# Editing a nanobody against a putative Pseudomonas acyl carrier protein

The target is a putative acyl carrier protein from Pseudomonas: MNASVAQTCIESKVIALLSGYFPTSQGKIGRCSRLVEDLNVDSVDVVEIIIMLDEAFNVDLPPYQVEAWNSVSDIIHSVAAARGA

The starting binder is this nanobody (VHH): QVQLQESGGGLVQAGGSLRLSCAASGRTDSLIGEGWFRQAPGKEREFVAAVLSRSGRTYYADSVKGRFTISRDNAKNTVFLQMNSLKPEDTAVYYCAGNDQYGRLRRASAYDYWGKGTQVTVSS

The site is mostly helical and strongly acidic. Target Asp42, Asp45 and Glu48 meet the binder's CDR2, while target Asp54, Glu55 and Asp60 meet CDR3. Among these charges lies a hydrophobic patch made of Val44, Val47, Ile51 and Met52.

Numbering is sequential along each chain and follows no antibody scheme. All structures and binding effects here are computed predictions, not measurements.

## Step 1: arginine 106 to histidine

Binder Arg106, in CDR3, rests against target Glu55 and forms a salt bridge with it. The histidine variant is predicted to bind far worse, so arginine stays. No reliable pose emerges. Histidine is shorter and mostly uncharged, which probably makes it a poor partner for glutamate.

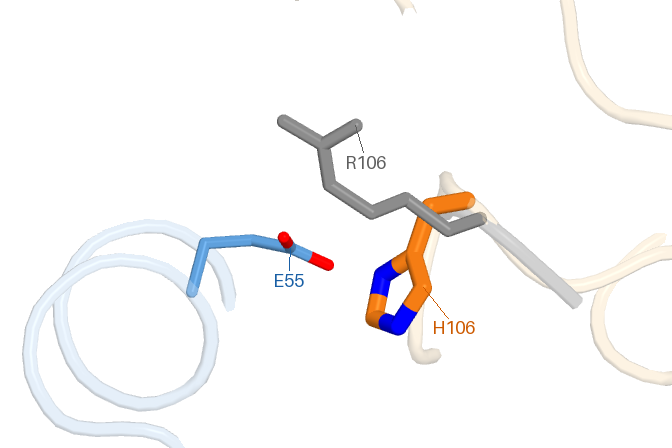
Arginine 106 to histidine, overlaid on the earlier pose near target Glu55, with the old side chain gray, the new one orange and target residues blue. These views use one predicted model apiece and draw its polar contacts as dashes; the text follows the consensus of the predictions, so the two can differ.

## Step 2: leucine 52 to asparagine, arginine 54 to serine

In CDR2, binder Leu52 touches target Glu48 and Ile51. Binder Arg54 pairs with target Asp42 and Asp45 and contacts Val44 and Glu48. The computed effect is strongly unfavorable for binding, and both edits are dropped. The variant cannot be placed with confidence. Putting a polar group against target Ile51 may be costly, but the edits are not separated here.

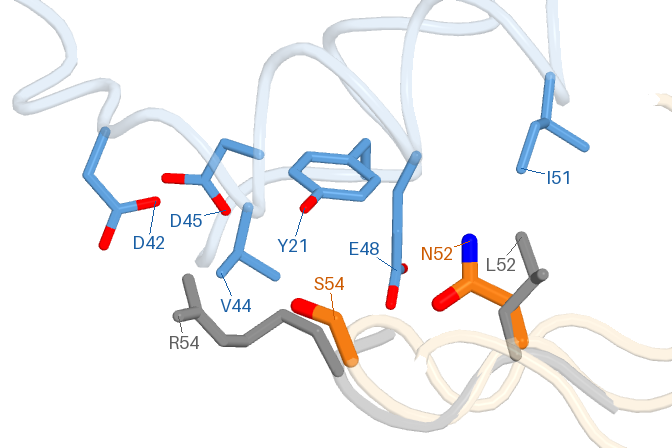
Leucine 52 to asparagine and arginine 54 to serine, overlaid on the earlier pose near target Asp42, Asp45, Glu48 and Ile51.

## Step 3: arginine 57 to tyrosine

Binder Arg57, in CDR2, lies against target Met52. Carrying tyrosine, the binder is expected to attach more firmly, and this becomes the running best. The ring keeps the Met52 contact, reaches target Gly20 and hydrogen-bonds to its backbone. Arginine has no salt bridge here, so the swap likely adds packing at little electrostatic cost.

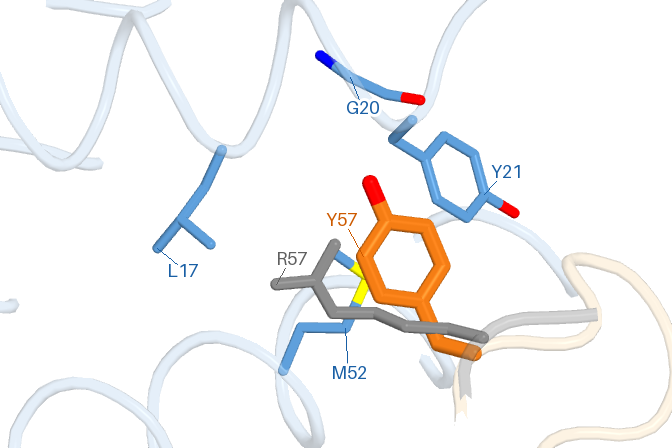
Arginine 57 to tyrosine, with target Leu17, Gly20, Tyr21 and Met52.

## Step 4: arginine 104 to glycine

Binder Arg104, in CDR3, leans on target Asp54, forms salt bridges with Glu55 and Asp60, and hydrogen-bonds to Asn58 and the Val59 backbone. Versus the running best, the glycine variant is predicted to be the weaker binder and is set aside. Glycine holds no lasting contact, and binder Arg107 also loses its bridge to target Asp60. Losing this polar network probably explains the decline.

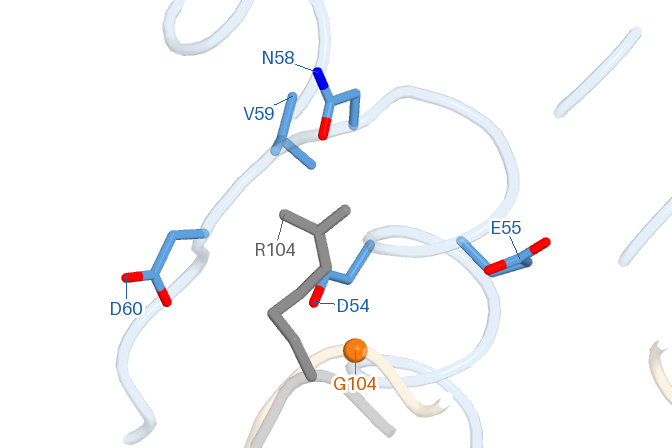
Arginine 104 to glycine, with target Asp54, Glu55, Asn58, Val59 and Asp60.

## Step 5: leucine 52 to phenylalanine

Binder Leu52 now touches target Glu48, Ile51 and Met52. The predicted outcome is a loss of affinity, so the running best is unchanged. Phenylalanine loses the Met52 contact, the pose shifts, and binder Tyr59, Tyr102 and Arg104 each give up some packing. The larger ring seems to fit poorly in this background.

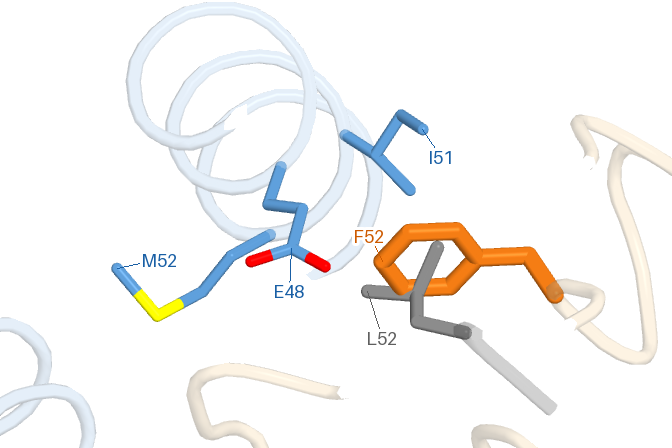
Leucine 52 to phenylalanine, with target Glu48, Ile51 and Met52.

## Step 6: arginine 106 to glycine

Binder Arg106 still forms its salt bridge with target Glu55. The calculations indicate that glycine disfavors complex formation, and it is not kept. It only grazes Glu55, and a new hydrogen bond from binder Arg104 to the target Asp54 backbone apparently cannot make up for that.

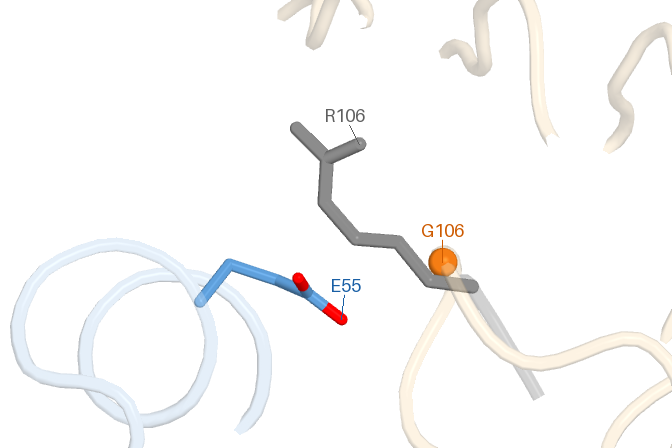
Arginine 106 to glycine, with target Glu55.

## Step 7: arginine 54 to tyrosine

Binder Arg54 bridges to target Asp42 and Asp45, touches Val44 and makes a backbone hydrogen bond to Glu48. The tyrosine variant is predicted to bind far worse and is dropped. It has no dependable pose, so any explanation is tentative, but a rigid ring may be hard to fit into this acidic corner.

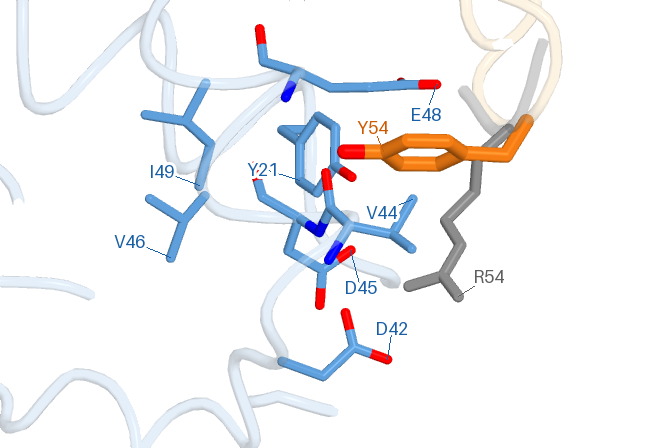
Arginine 54 to tyrosine, overlaid on the earlier pose near target Asp42, Val44, Asp45 and Glu48.

## Step 8: isoleucine 32 to tyrosine, tyrosine 102 to proline

Binder Ile32, in CDR1, touches target Val47, while binder Tyr102, in CDR3, covers target Ile50 and Ile51. The modelled effect on binding is roughly neutral, and neither edit is kept. The new tyrosine reaches target Val44 and Val47, and the proline also meets Val47. Packing gained on one part of the patch may offset packing lost on another.

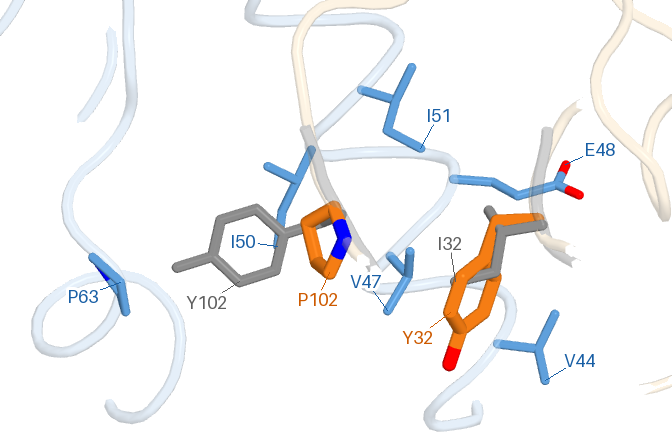
Isoleucine 32 to tyrosine and tyrosine 102 to proline, with target Val44, Val47, Ile50 and Ile51.

## Step 9: leucine 52 to phenylalanine, asparagine 99 to alanine

Binder Leu52 sits against target Glu48, Ile51 and Met52, while binder Asn99, in CDR3, has no stable target contact. Carrying both edits, the binder is expected to attach more firmly, and it becomes the running best.

Phenylalanine touches target Glu48 and Ile51, and alanine makes no lasting contact. Binder Tyr102 gains packing against target Val47 and Glu48, plus a hydrogen bond to Glu48. Meanwhile, binder Ile32 leaves target Val47, and binder Arg54 and Ser55 lose their backbone hydrogen bonds to target Glu48.

Only the alanine distinguishes this variant from step 5, so it helps when phenylalanine is present, perhaps by letting CDR3 settle differently. Its effect alone is untested.

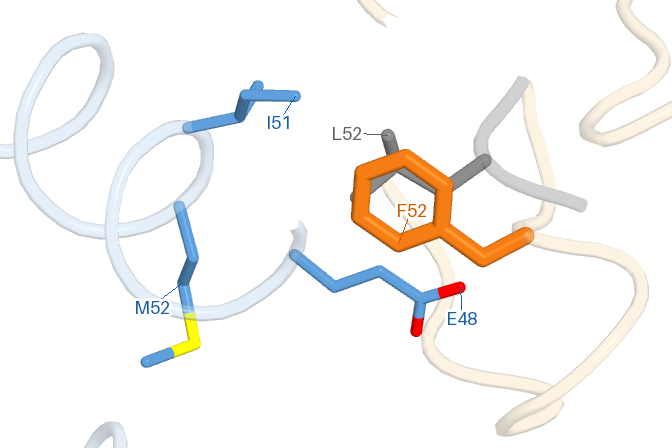
Leucine 52 to phenylalanine, with target Glu48, Ile51 and Met52.

## Step 10: arginine 54 to serine

Binder Arg54 still pairs with target Asp42 and Asp45 and touches Val44. Versus the running best, the serine variant is predicted to be about an equally good binder, and arginine stays. Serine only brushes target Val44 and Glu48, so the salt bridges look dispensable in this background. That suggests bulk matters in step 7, and the asparagine in step 2, though both use earlier backgrounds.

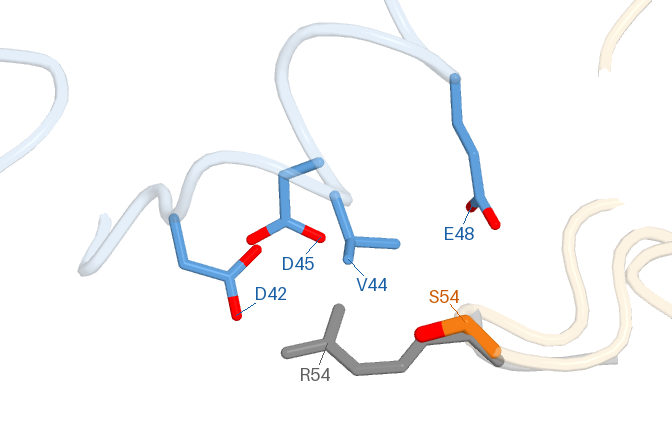
Arginine 54 to serine, with target Asp42, Val44, Asp45 and Glu48.

## Step 11: serine 55 to threonine, glycine 103 to serine

Binder Ser55, in CDR2, touches target Tyr21 and hydrogen-bonds to Glu48. Binder Gly103, in CDR3, just reaches target Ile51. The predicted outcome is a loss of affinity, and the pair is dropped. Both positions keep their contacts and binder Tyr59 even gains one with target Met52, so the contacts do not explain this result.

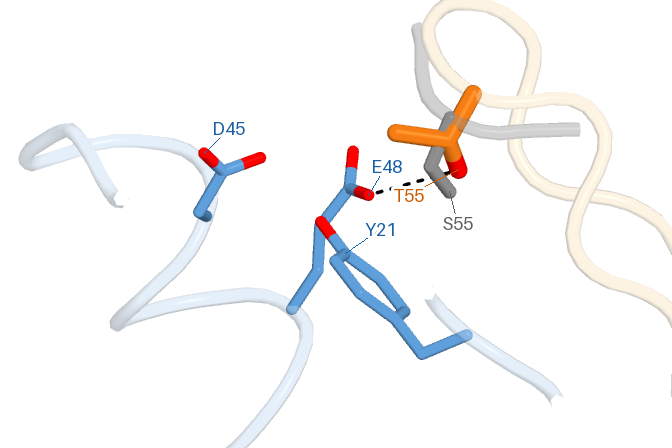
Serine 55 to threonine, with target Tyr21, Asp45 and Glu48.

## Step 12: tyrosine 57 to arginine

Binder Tyr57 now nestles against target Gly20, Tyr21 and Met52. The calculations indicate that going back to arginine strongly disfavors complex formation, so tyrosine stays. No trustworthy pose results. Together with step 3, this suggests that the less charged edge of the site prefers an aromatic ring.

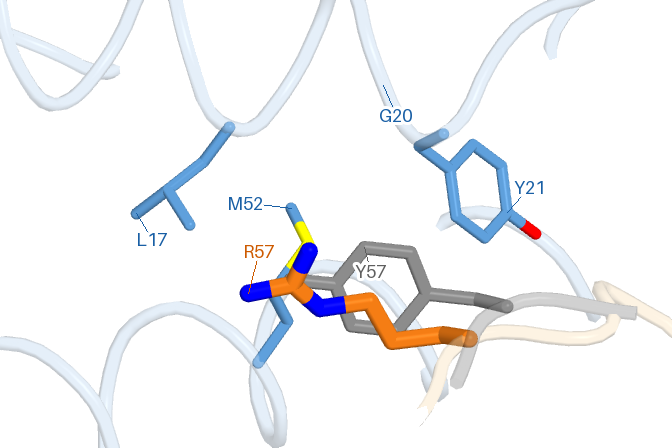
Tyrosine 57 to arginine, with target Leu17, Gly20, Tyr21 and Met52.

## Step 13: serine 55 to aspartate, leucine 105 to lysine

Binder Ser55 contacts target Tyr21 and Glu48, while binder Leu105, in CDR3, skims target Glu55. The double variant is predicted to bind far worse and is discarded. Its pose is uncertain. Aspartate would replace a hydrogen-bond donor with a negative charge beside target Glu48, making repulsion plausible, although the lysine may contribute too.

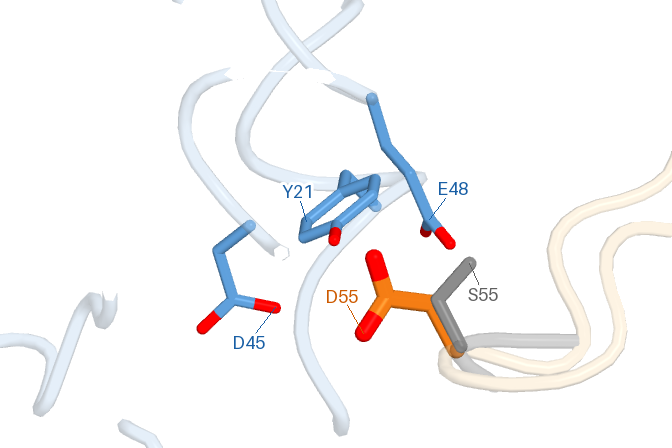
Serine 55 to aspartate, overlaid on the earlier pose near target Tyr21, Asp45 and Glu48.

## Step 14: isoleucine 32 to valine

Binder Ile32 has no persistent target contact in the running best. The computed effect of valine is about neutral for binding, and isoleucine stays. Valine also sits clear of the target, which is probably why the small trim matters so little.

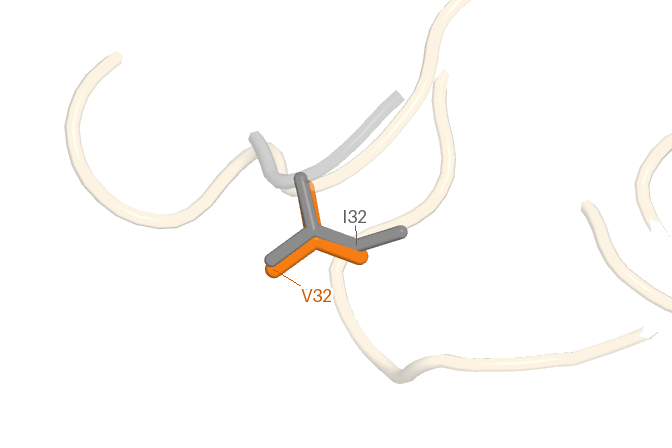
Isoleucine 32 to valine, with no target residue close enough to draw.

## Step 15: arginine 106 to lysine

Binder Arg106 now lies against target Glu55 and makes a backbone hydrogen bond to it. Carrying lysine, the binder is expected to attach more firmly, and this becomes the running best. Lysine keeps the packing but not the hydrogen bond, so the contacts leave the gain unexplained. Given the histidine and glycine results, this position appears to favor a long, positively charged side chain.

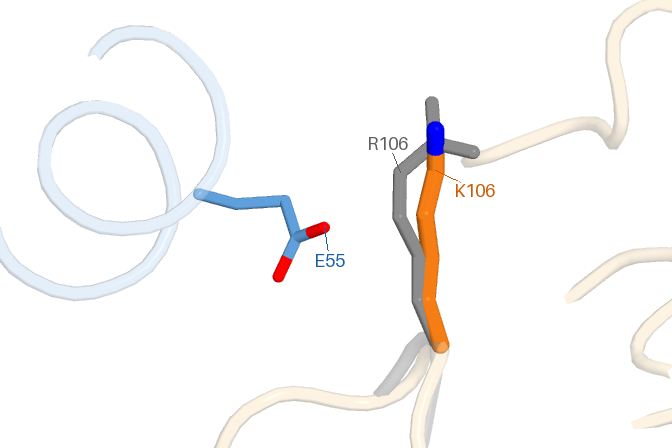
Arginine 106 to lysine, with target Glu55.

## Step 16: arginine 54 to lysine, tyrosine 102 to glutamate

Binder Arg54 bridges to target Asp42 and touches Val44. Binder Tyr102 covers target Val47, Glu48 and Ile51 and hydrogen-bonds to Glu48. The calculations indicate that the pair disfavors complex formation, so neither edit is kept.

Lysine forms salt bridges with target Asp42 and Asp45, but glutamate retains only the Val47 contact. Trading a ring for an acid near target Glu48 is the likelier cause, though no variant isolates it.

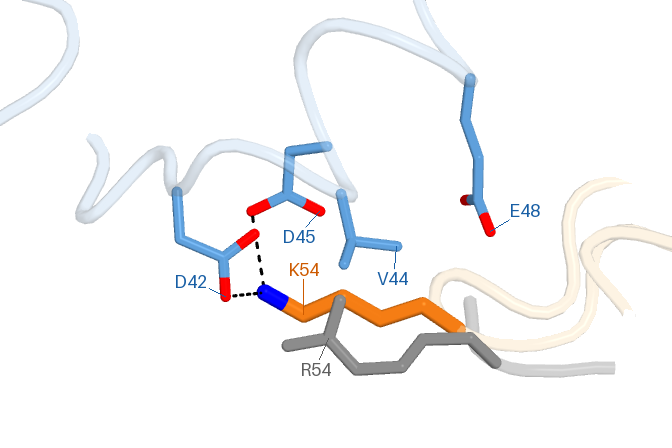
Arginine 54 to lysine, with target Asp42, Val44, Asp45 and Glu48.

## The overall best design

The best design carries leucine 52 to phenylalanine, arginine 57 to tyrosine, asparagine 99 to alanine and arginine 106 to lysine. It is predicted to bind far better than the start, with moderate confidence in the modelled interface.

Its sequence is: QVQLQESGGGLVQAGGSLRLSCAASGRTDSLIGEGWFRQAPGKEREFVAAVFSRSGYTYYADSVKGRFTISRDNAKNTVFLQMNSLKPEDTAVYYCAGADQYGRLKRASAYDYWGKGTQVTVSS

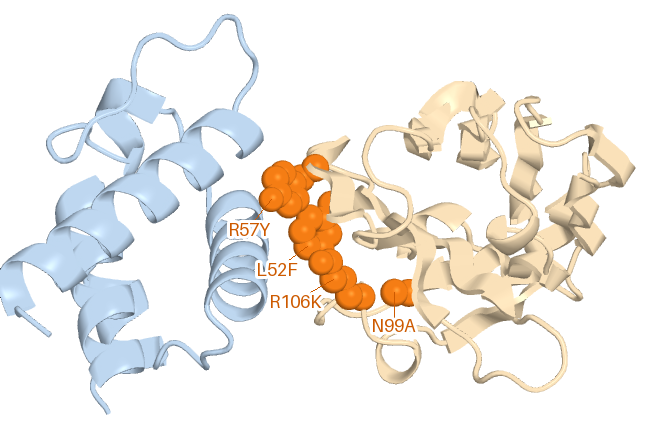
The whole final complex, with the target pale blue, the binder pale orange and side chains that differ from the start as orange spheres.

## What this target wants from a binder

The predictions favor long, positive side chains at binder positions 104 and 106: arginine reaching target Glu55 and Asp60, and lysine beside Glu55. They also favor aromatic packing, with binder Tyr57 against target Gly20, Tyr21 and Met52 and, less certainly, binder Tyr102 across target Val47, Glu48 and Ile51.

Binder position 52 appears to want a hydrophobic side chain, with phenylalanine favored only alongside Ala99. Serine at binder position 55 offers target Glu48 a small hydrogen-bond donor. In the later background, binder position 54 tolerates serine and position 32 tolerates valine.

On the binder, the predictions argue against glycine at 104 or 106, histidine at 106, tyrosine at 54 and arginine at 57. Acidic side chains facing target Glu48 also look best avoided, although that evidence comes only from paired edits.